Interviewer: The starting design is a nanobody against a ThiamineS family protein from Caldisericota, with each chain numbered sequentially.

Target: MTVKVKLYGDYLKYGPEETYINIEDNSTVEDVLNKFGIEERKYIIVLVNLKRAWFDDKLNEGDVVSVFSPVGGG

Nanobody: QVQLVESGGGLVQPGGSLRLSCAASGFTFSLTIMGWYRQAPGKQRELVARFFPGGFADYADSVKGRFTISGDNAKNTVYLQMNSLKPEDTAVYYCNAYRLSSSPSGPDEEYWGQGTQVTVSS

Folding the sequences together gives this model.
């Protein structure tokens, strides 16, 4: 399936501001973070389709995944 | 009790500017995404801009480069600076507060203002 990934602030070191990625069916938010090599997760906030999402949440075709932190990026 | 109060709407000529304000009370901006949505007659409400904790912003493609969202945490207020206004920007503009839950089992909370009319006409 294809999802759009948006990275903000310090997370731009892991990839482009916006990109589309192909992932396996039944992939989760955490699988996307792993694909980008995102290790700094202490204050991470992830949105899926403009709503707060958690690492175990499953993704669907066409989802928009946004990754930011309320700290440090300022 | 949570309240969102918009101000700054009005009638303006094409090419003009307006600044909308949304004063929030009854909660703090911590872990809250503030946003502006708009609804034109006969259309669905659409996202205009969102202001994230940490100071990041998103914009609808139709307003990028013309509109700027900003926040003032000390005043619990979010602003939308609207420049180069066009007739297609005519709508009721709504303030939105989306409070991020602190846990997977916690509810997300979403609040709406009553709206402010923006009319762009010659």
């Amino acid at each position: 399936m294809t999802v759009k990934v948006k990275l903000y602030g310090d997370y731009l070191k892991y990839g482009p501001e916006e990109t589309y990625i192909n992932i396996e069916d039944n992939s989760t938010v955490e699988d996307v973070l792993n694909k980008f090599g995102i290790e700094e997760r202490k204050y991470i906030i992830v949105l899926v389709n403009l709503k707060r999402a958690w690492f175990d949440d499953k993704l669907n075709e066409g989802d928009v995944v946004s990754v930011f932190s309320p700290v440090g990026g300022g | 009790q949570v309240q969102l109060v918009e101000s700054g709407g009005g009638l303006v000529q094409p090419g003009g500017s307006l600044r909308l304000s949304c004063a929030a009370s009854g909660f703090t901006f911590s872990l809250t995404i503030m946003g502006w949505y708009r609804q034109a007659p006969g259309k669905q409400r659409e996202l205009v801009a969102r202001f994230f904790p940490g100071g990041f912003a998103d914009y609808a493609d139709s307003v990028k480069g013309r509109f700027t969202i900003s926040g003032d945490n000390a005043k619990n207020t979010v602003y939308l600076q609207m420049n180069s206004l066009k007739p297609e920007d005519t709508a009721v503009y709504y303030c939105n507060a989306y409070r991020l839950s602190s846990s997977p089992s916690g509810p997300d909370e979403e609040y709406w203002g009553q709206g402010t009319q923006v009319t762009v006409s010659s």

How does it sit?

Designer: CDR1 and CDR2 cover the target's Y8, L47, F68 and P70, while CDR3 lies against its R52 and W54. All structures and binding changes here are computed, with no laboratory measurement.

Interviewer: The first step is P53F, replacing a CDR2 proline that rests on target F68 and P70. Does it strengthen binding?

Designer: No, predicted binding weakens. Despite some new contacts elsewhere, the phenylalanine finds no stable partner. Proline's compact ring probably fits better.

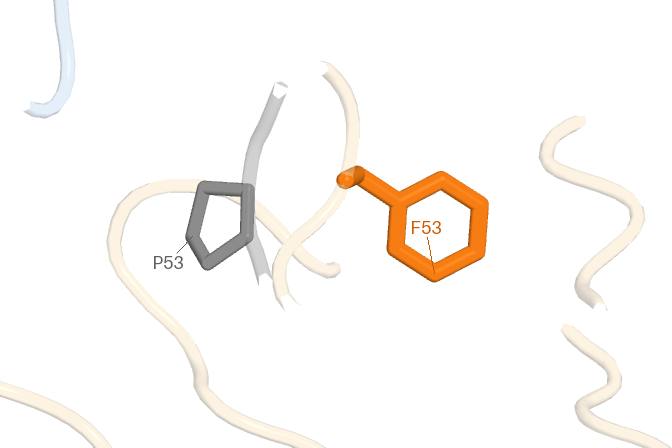
P53F, with no target residue near enough to draw; close-ups show old side chains gray, new ones orange and target residues blue. Only one of the repeated predictions is pictured each time, with dashes for its possible hydrogen bonds; only those that persist from model to model count as bonds in the text.

Interviewer: Next come G54R and D108F. The glycine grazes target S69 and P70, and the aspartate grazes target R52. Which way does binding move?

Designer: Sharply downward in the prediction, with no reliable pose. Either bulky replacement could be responsible.

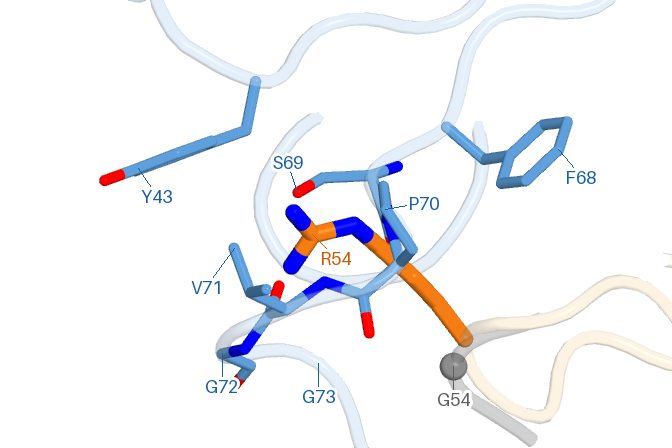
G54R overlaid near target F68, S69 and P70.

Interviewer: Now F52V with D58Y. F52 lies against target Y8, L47 and F68; D58 forms a salt bridge with target K6, and hydrogen-bonds and packs with Y8. Stronger binder or weaker?

Designer: Much weaker, as modelled, and without a dependable placement. An aromatic ring and a negative charge disappear together, so their effects can't be separated.

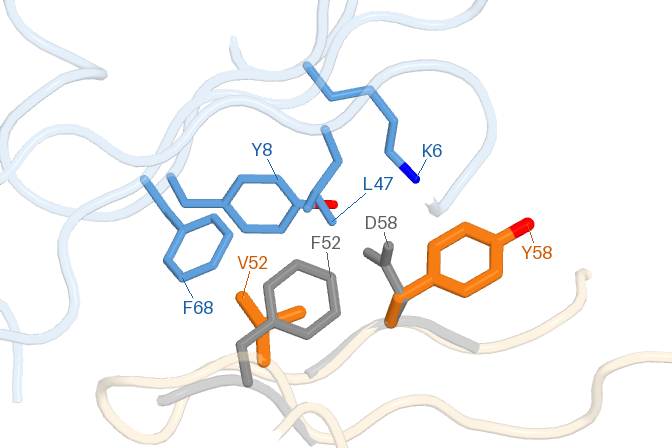
F52V and D58Y overlaid beside target K6, Y8, L47 and F68.

Interviewer: D58I changes only that partner of target K6 and Y8. Does binding improve?

Designer: No, predicted binding falls steeply and the pose becomes uncertain. Isoleucine offers neither a salt bridge nor a side-chain hydrogen bond, which likely explains it.

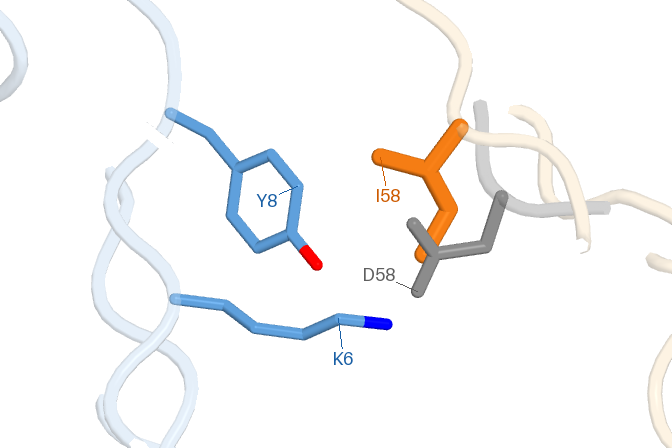
D58I beside target K6 and Y8.

Interviewer: F52Y adds a hydroxyl to the ring touching target Y8, L47 and F68. Where does binding go?

Designer: Upward, by prediction, so this becomes the current lead. Tyrosine keeps L47 and F68 but loses Y8, so the contacts don't explain the gain.

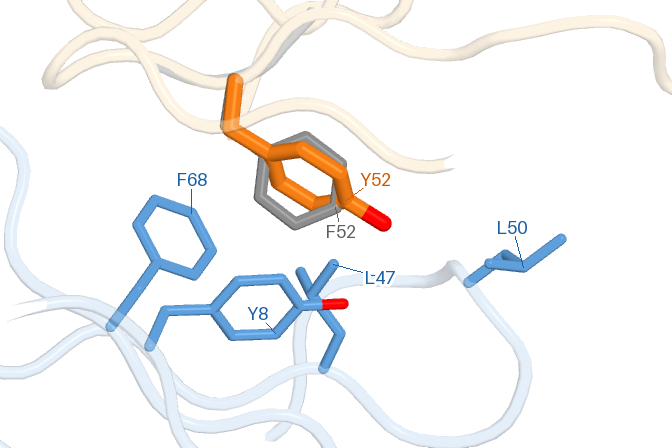
F52Y among target Y8, L47, L50 and F68.

Interviewer: Then Y52F undoes that mutation at target L47 and F68, alongside P104L, where proline leans on target W54. Stronger or weaker than the current lead?

Designer: Weaker, as computed. Phenylalanine regains Y8, leucine still meets W54, and the binder's D108 gains a salt bridge to target R52. The reversal could account for the drop, leaving P104L's effect unclear.

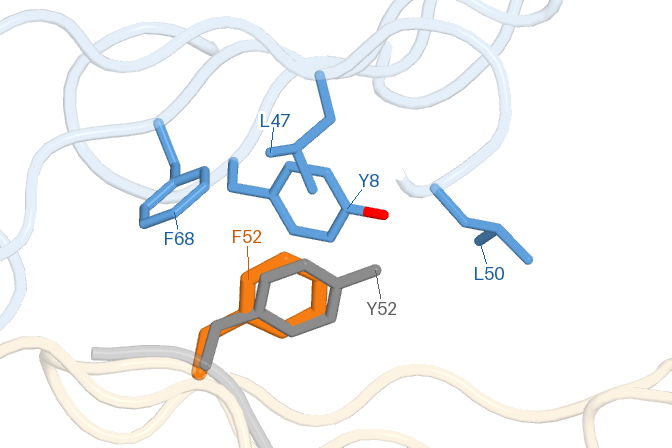
Y52F among target Y8, L47, L50 and F68.

Interviewer: Y52D puts an acid where the ring meets target L47 and F68. Is binding stronger?

Designer: No, it is predicted to be far weaker, with no convincing pose. A short, charged side chain presumably suits this hydrophobic patch poorly.

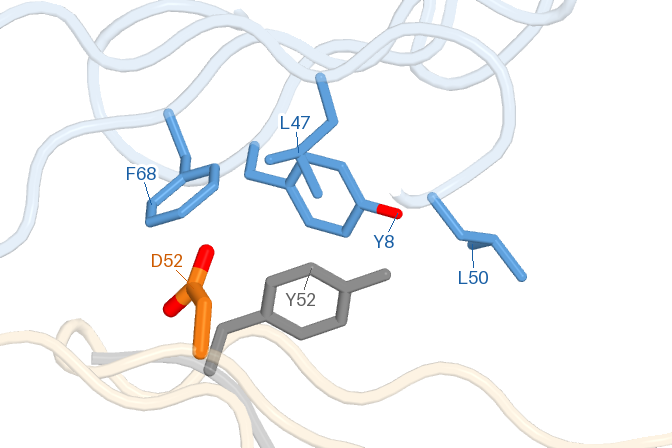
Y52D overlaid among target Y8, L47, L50 and F68.

Interviewer: S101W replaces a CDR3 serine whose backbone hydrogen-bonds to target R52. Which direction?

Designer: Downward, in the model. The backbone bond survives, but tryptophan seems to add bulk without finding new contacts.

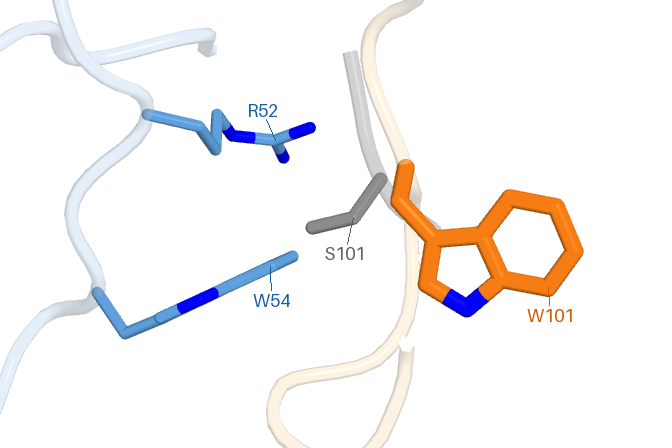
S101W near target R52 and W54.

Interviewer: R50P removes an arginine that packs against target L50 and hydrogen-bonds to its backbone. A stronger binder or a weaker one?

Designer: A weaker one, by prediction. Proline makes no lasting contact, and the binder's D58 stops packing on target Y8. Its Y52 picks up target Y8 and L50, apparently without compensating.

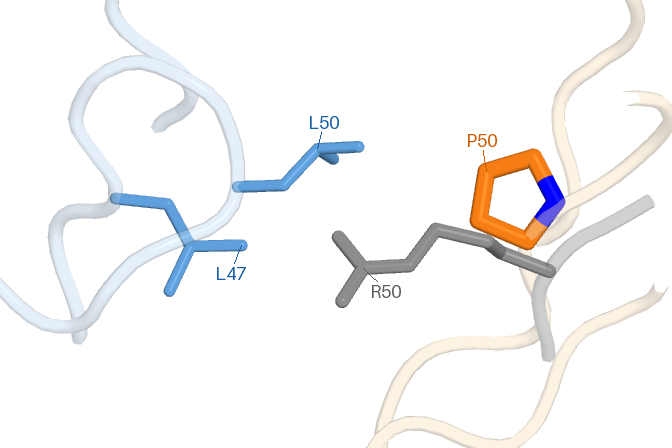
R50P near target L47 and L50.

Interviewer: Take I33T with S101F. The isoleucine touches target L47, and the serine makes that backbone bond to target R52. Does the pair help?

Designer: No, computed binding drops heavily, leaving no trustworthy pose. Lost hydrophobic packing, added bulk or both may be responsible.

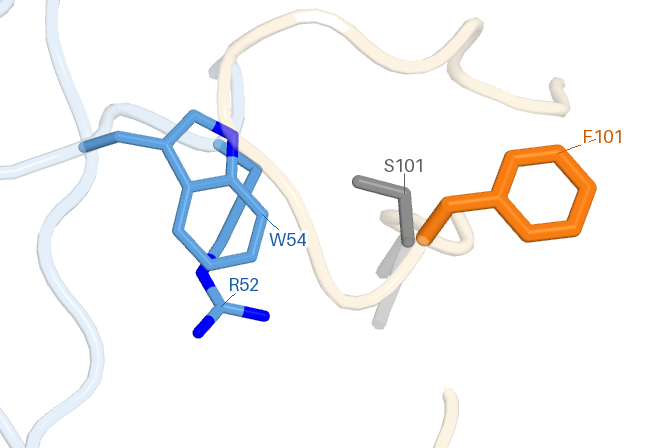
S101F overlaid near target R52 and W54.

Interviewer: G54S gives a small side chain to the glycine skimming target S69 and P70. How does binding move?

Designer: Downward, as predicted. Serine hydrogen-bonds to the backbone of S69 and packs on P70, but the binder's F56 loses target F68. This turn may need glycine's flexibility.

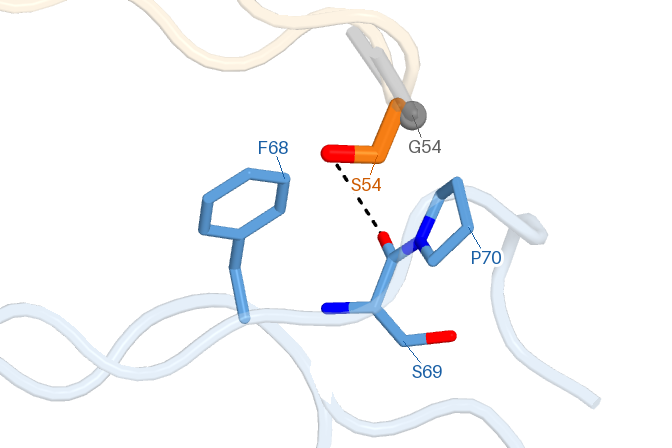
G54S beside target F68, S69 and P70.

Interviewer: This step pairs F56N with Y98L. F56 covers target Y8, G9 and F68; Y98 packs on target K51 and hydrogen-bonds to the backbone of target R52. Stronger or weaker?

Designer: Stronger, in the prediction, and both mutations join the current lead. N56 stays on Y8 and hydrogen-bonds to G9's backbone, while L98 meets target L50. The binder's Y52 now packs and hydrogen-bonds with Y8. Its L100 takes over target L47 from I33 and Y52, and its R50 loses the backbone bond. Smaller side chains may let the interface resettle, though neither mutation can be credited alone.

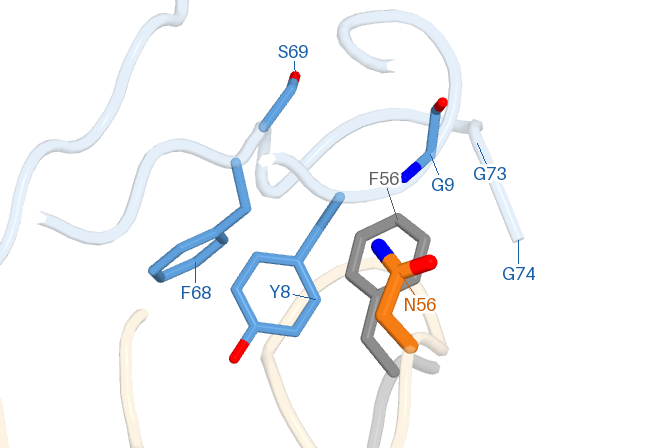
F56N near target Y8, G9 and F68.

Interviewer: Now D58E, at the aspartate holding target K6 and Y8, with S103D, at a serine brushing target W54. Does binding strengthen?

Designer: No, modelled binding weakens. Glutamate keeps the salt bridge but loses Y8, while D103 remains peripheral. The longer acid may fit less well, though it isn't tested alone.

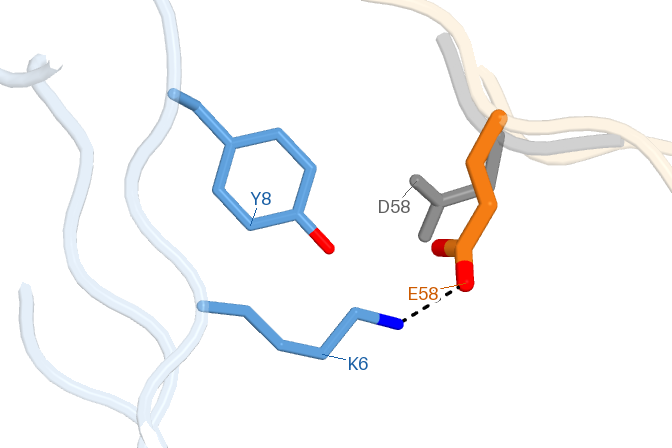
D58E beside target K6 and Y8.

Interviewer: What about R50L with P53Y? The arginine rests on target L50, the proline on target F68 and P70. Up or down?

Designer: Far down, by prediction. Leucine still meets the target's L50, but tyrosine keeps only P70, and the binder's N56 loses its bond to target G9. CDR2 may be displaced, by either mutation.

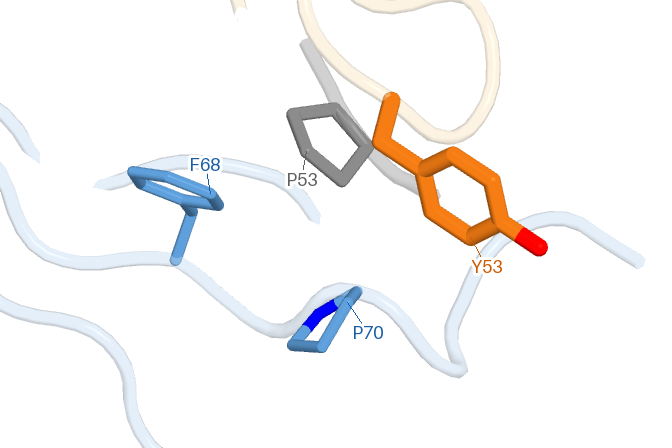
P53Y beside target F68 and P70.

Interviewer: L31R replaces a leucine on target P70, while D58E again lengthens the partner of target K6 and Y8. Stronger or weaker?

Designer: Much weaker, as computed, with no settled pose. The drop exceeds that of the earlier D58E pair, hinting that arginine is unwelcome against P70.

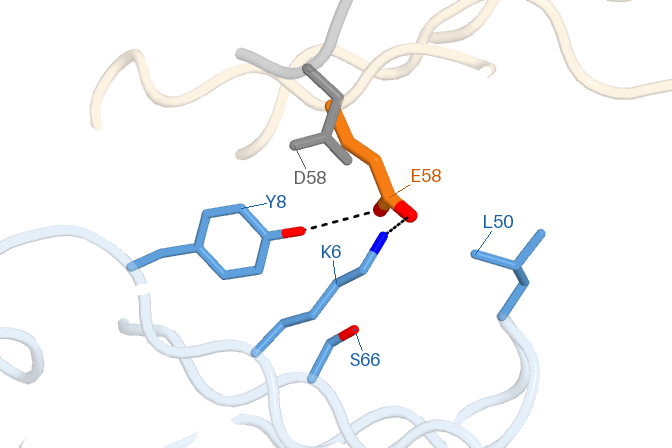
D58E near target K6, Y8, L50 and S66.

Interviewer: P53Q puts a polar side chain where proline touches target F68 and P70. Does that improve binding?

Designer: No, predicted binding falls sharply and the placement is unreliable. Glutamine probably can't reproduce proline's close fit or backbone constraint.

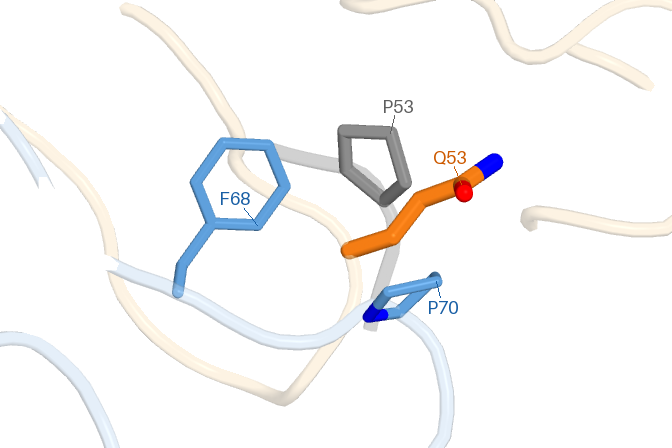
P53Q beside target F68 and P70.

Interviewer: P53K brings a positive charge to that same contact with target F68 and P70. Which way does binding go?

Designer: Steeply downward in the model, again without a credible pose. Aromatic, polar and charged replacements all fare worse, suggesting that proline's shape matters.

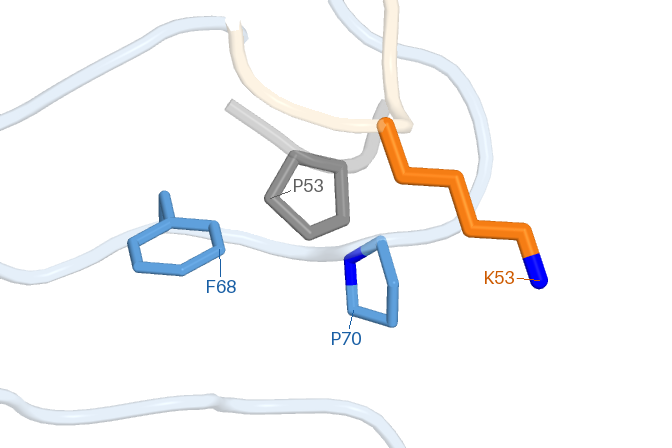
P53K overlaid beside target F68 and P70.

Interviewer: Which design comes out best overall?

Designer: The one carrying F52Y, F56N and Y98L. It is predicted to bind better than the start, with moderate confidence in its interface.

Its sequence: QVQLVESGGGLVQPGGSLRLSCAASGFTFSLTIMGWYRQAPGKQRELVARFYPGGNADYADSVKGRFTISGDNAKNTVYLQMNSLKPEDTAVYYCNALRLSSSPSGPDEEYWGQGTQVTVSS

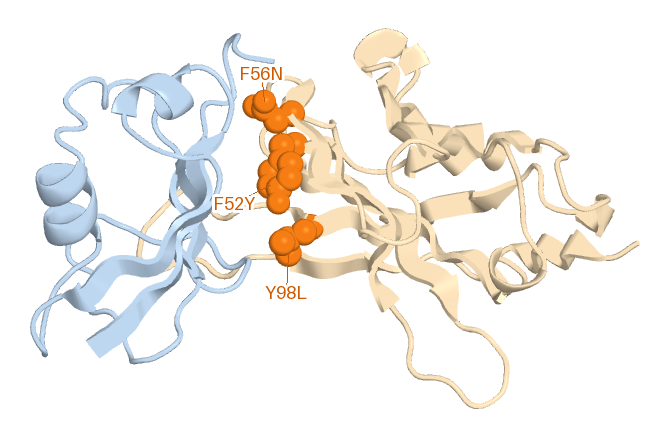
The final complex, with the target pale blue, the binder pale orange and the F52Y, F56N and Y98L side chains as orange spheres.

Interviewer: What does this target want from a binder?

Designer: The predictions favor a close-fitting CDR2: tyrosine at 52 against target Y8 and F68, proline at 53 on F68 and P70, glycine at 54, and aspartate at 58 reaching both K6 and Y8. Asparagine at 56 and leucine at 98 are favored as a pair, meeting target G9 and L50 respectively.

Around that core, the favored design keeps binder L31 on target P70, binder R50 on target L50, and binder L100 on target L47 and R52. Its S101 and D108 also engage target R52, and its P104 rests on target W54.

The predictions argue against replacing the binder's P53 or G54, putting an acid at 52 or proline at 50, removing the charge at 58, or adding bulk at 101. Extra contacts alone don't guarantee better predicted binding.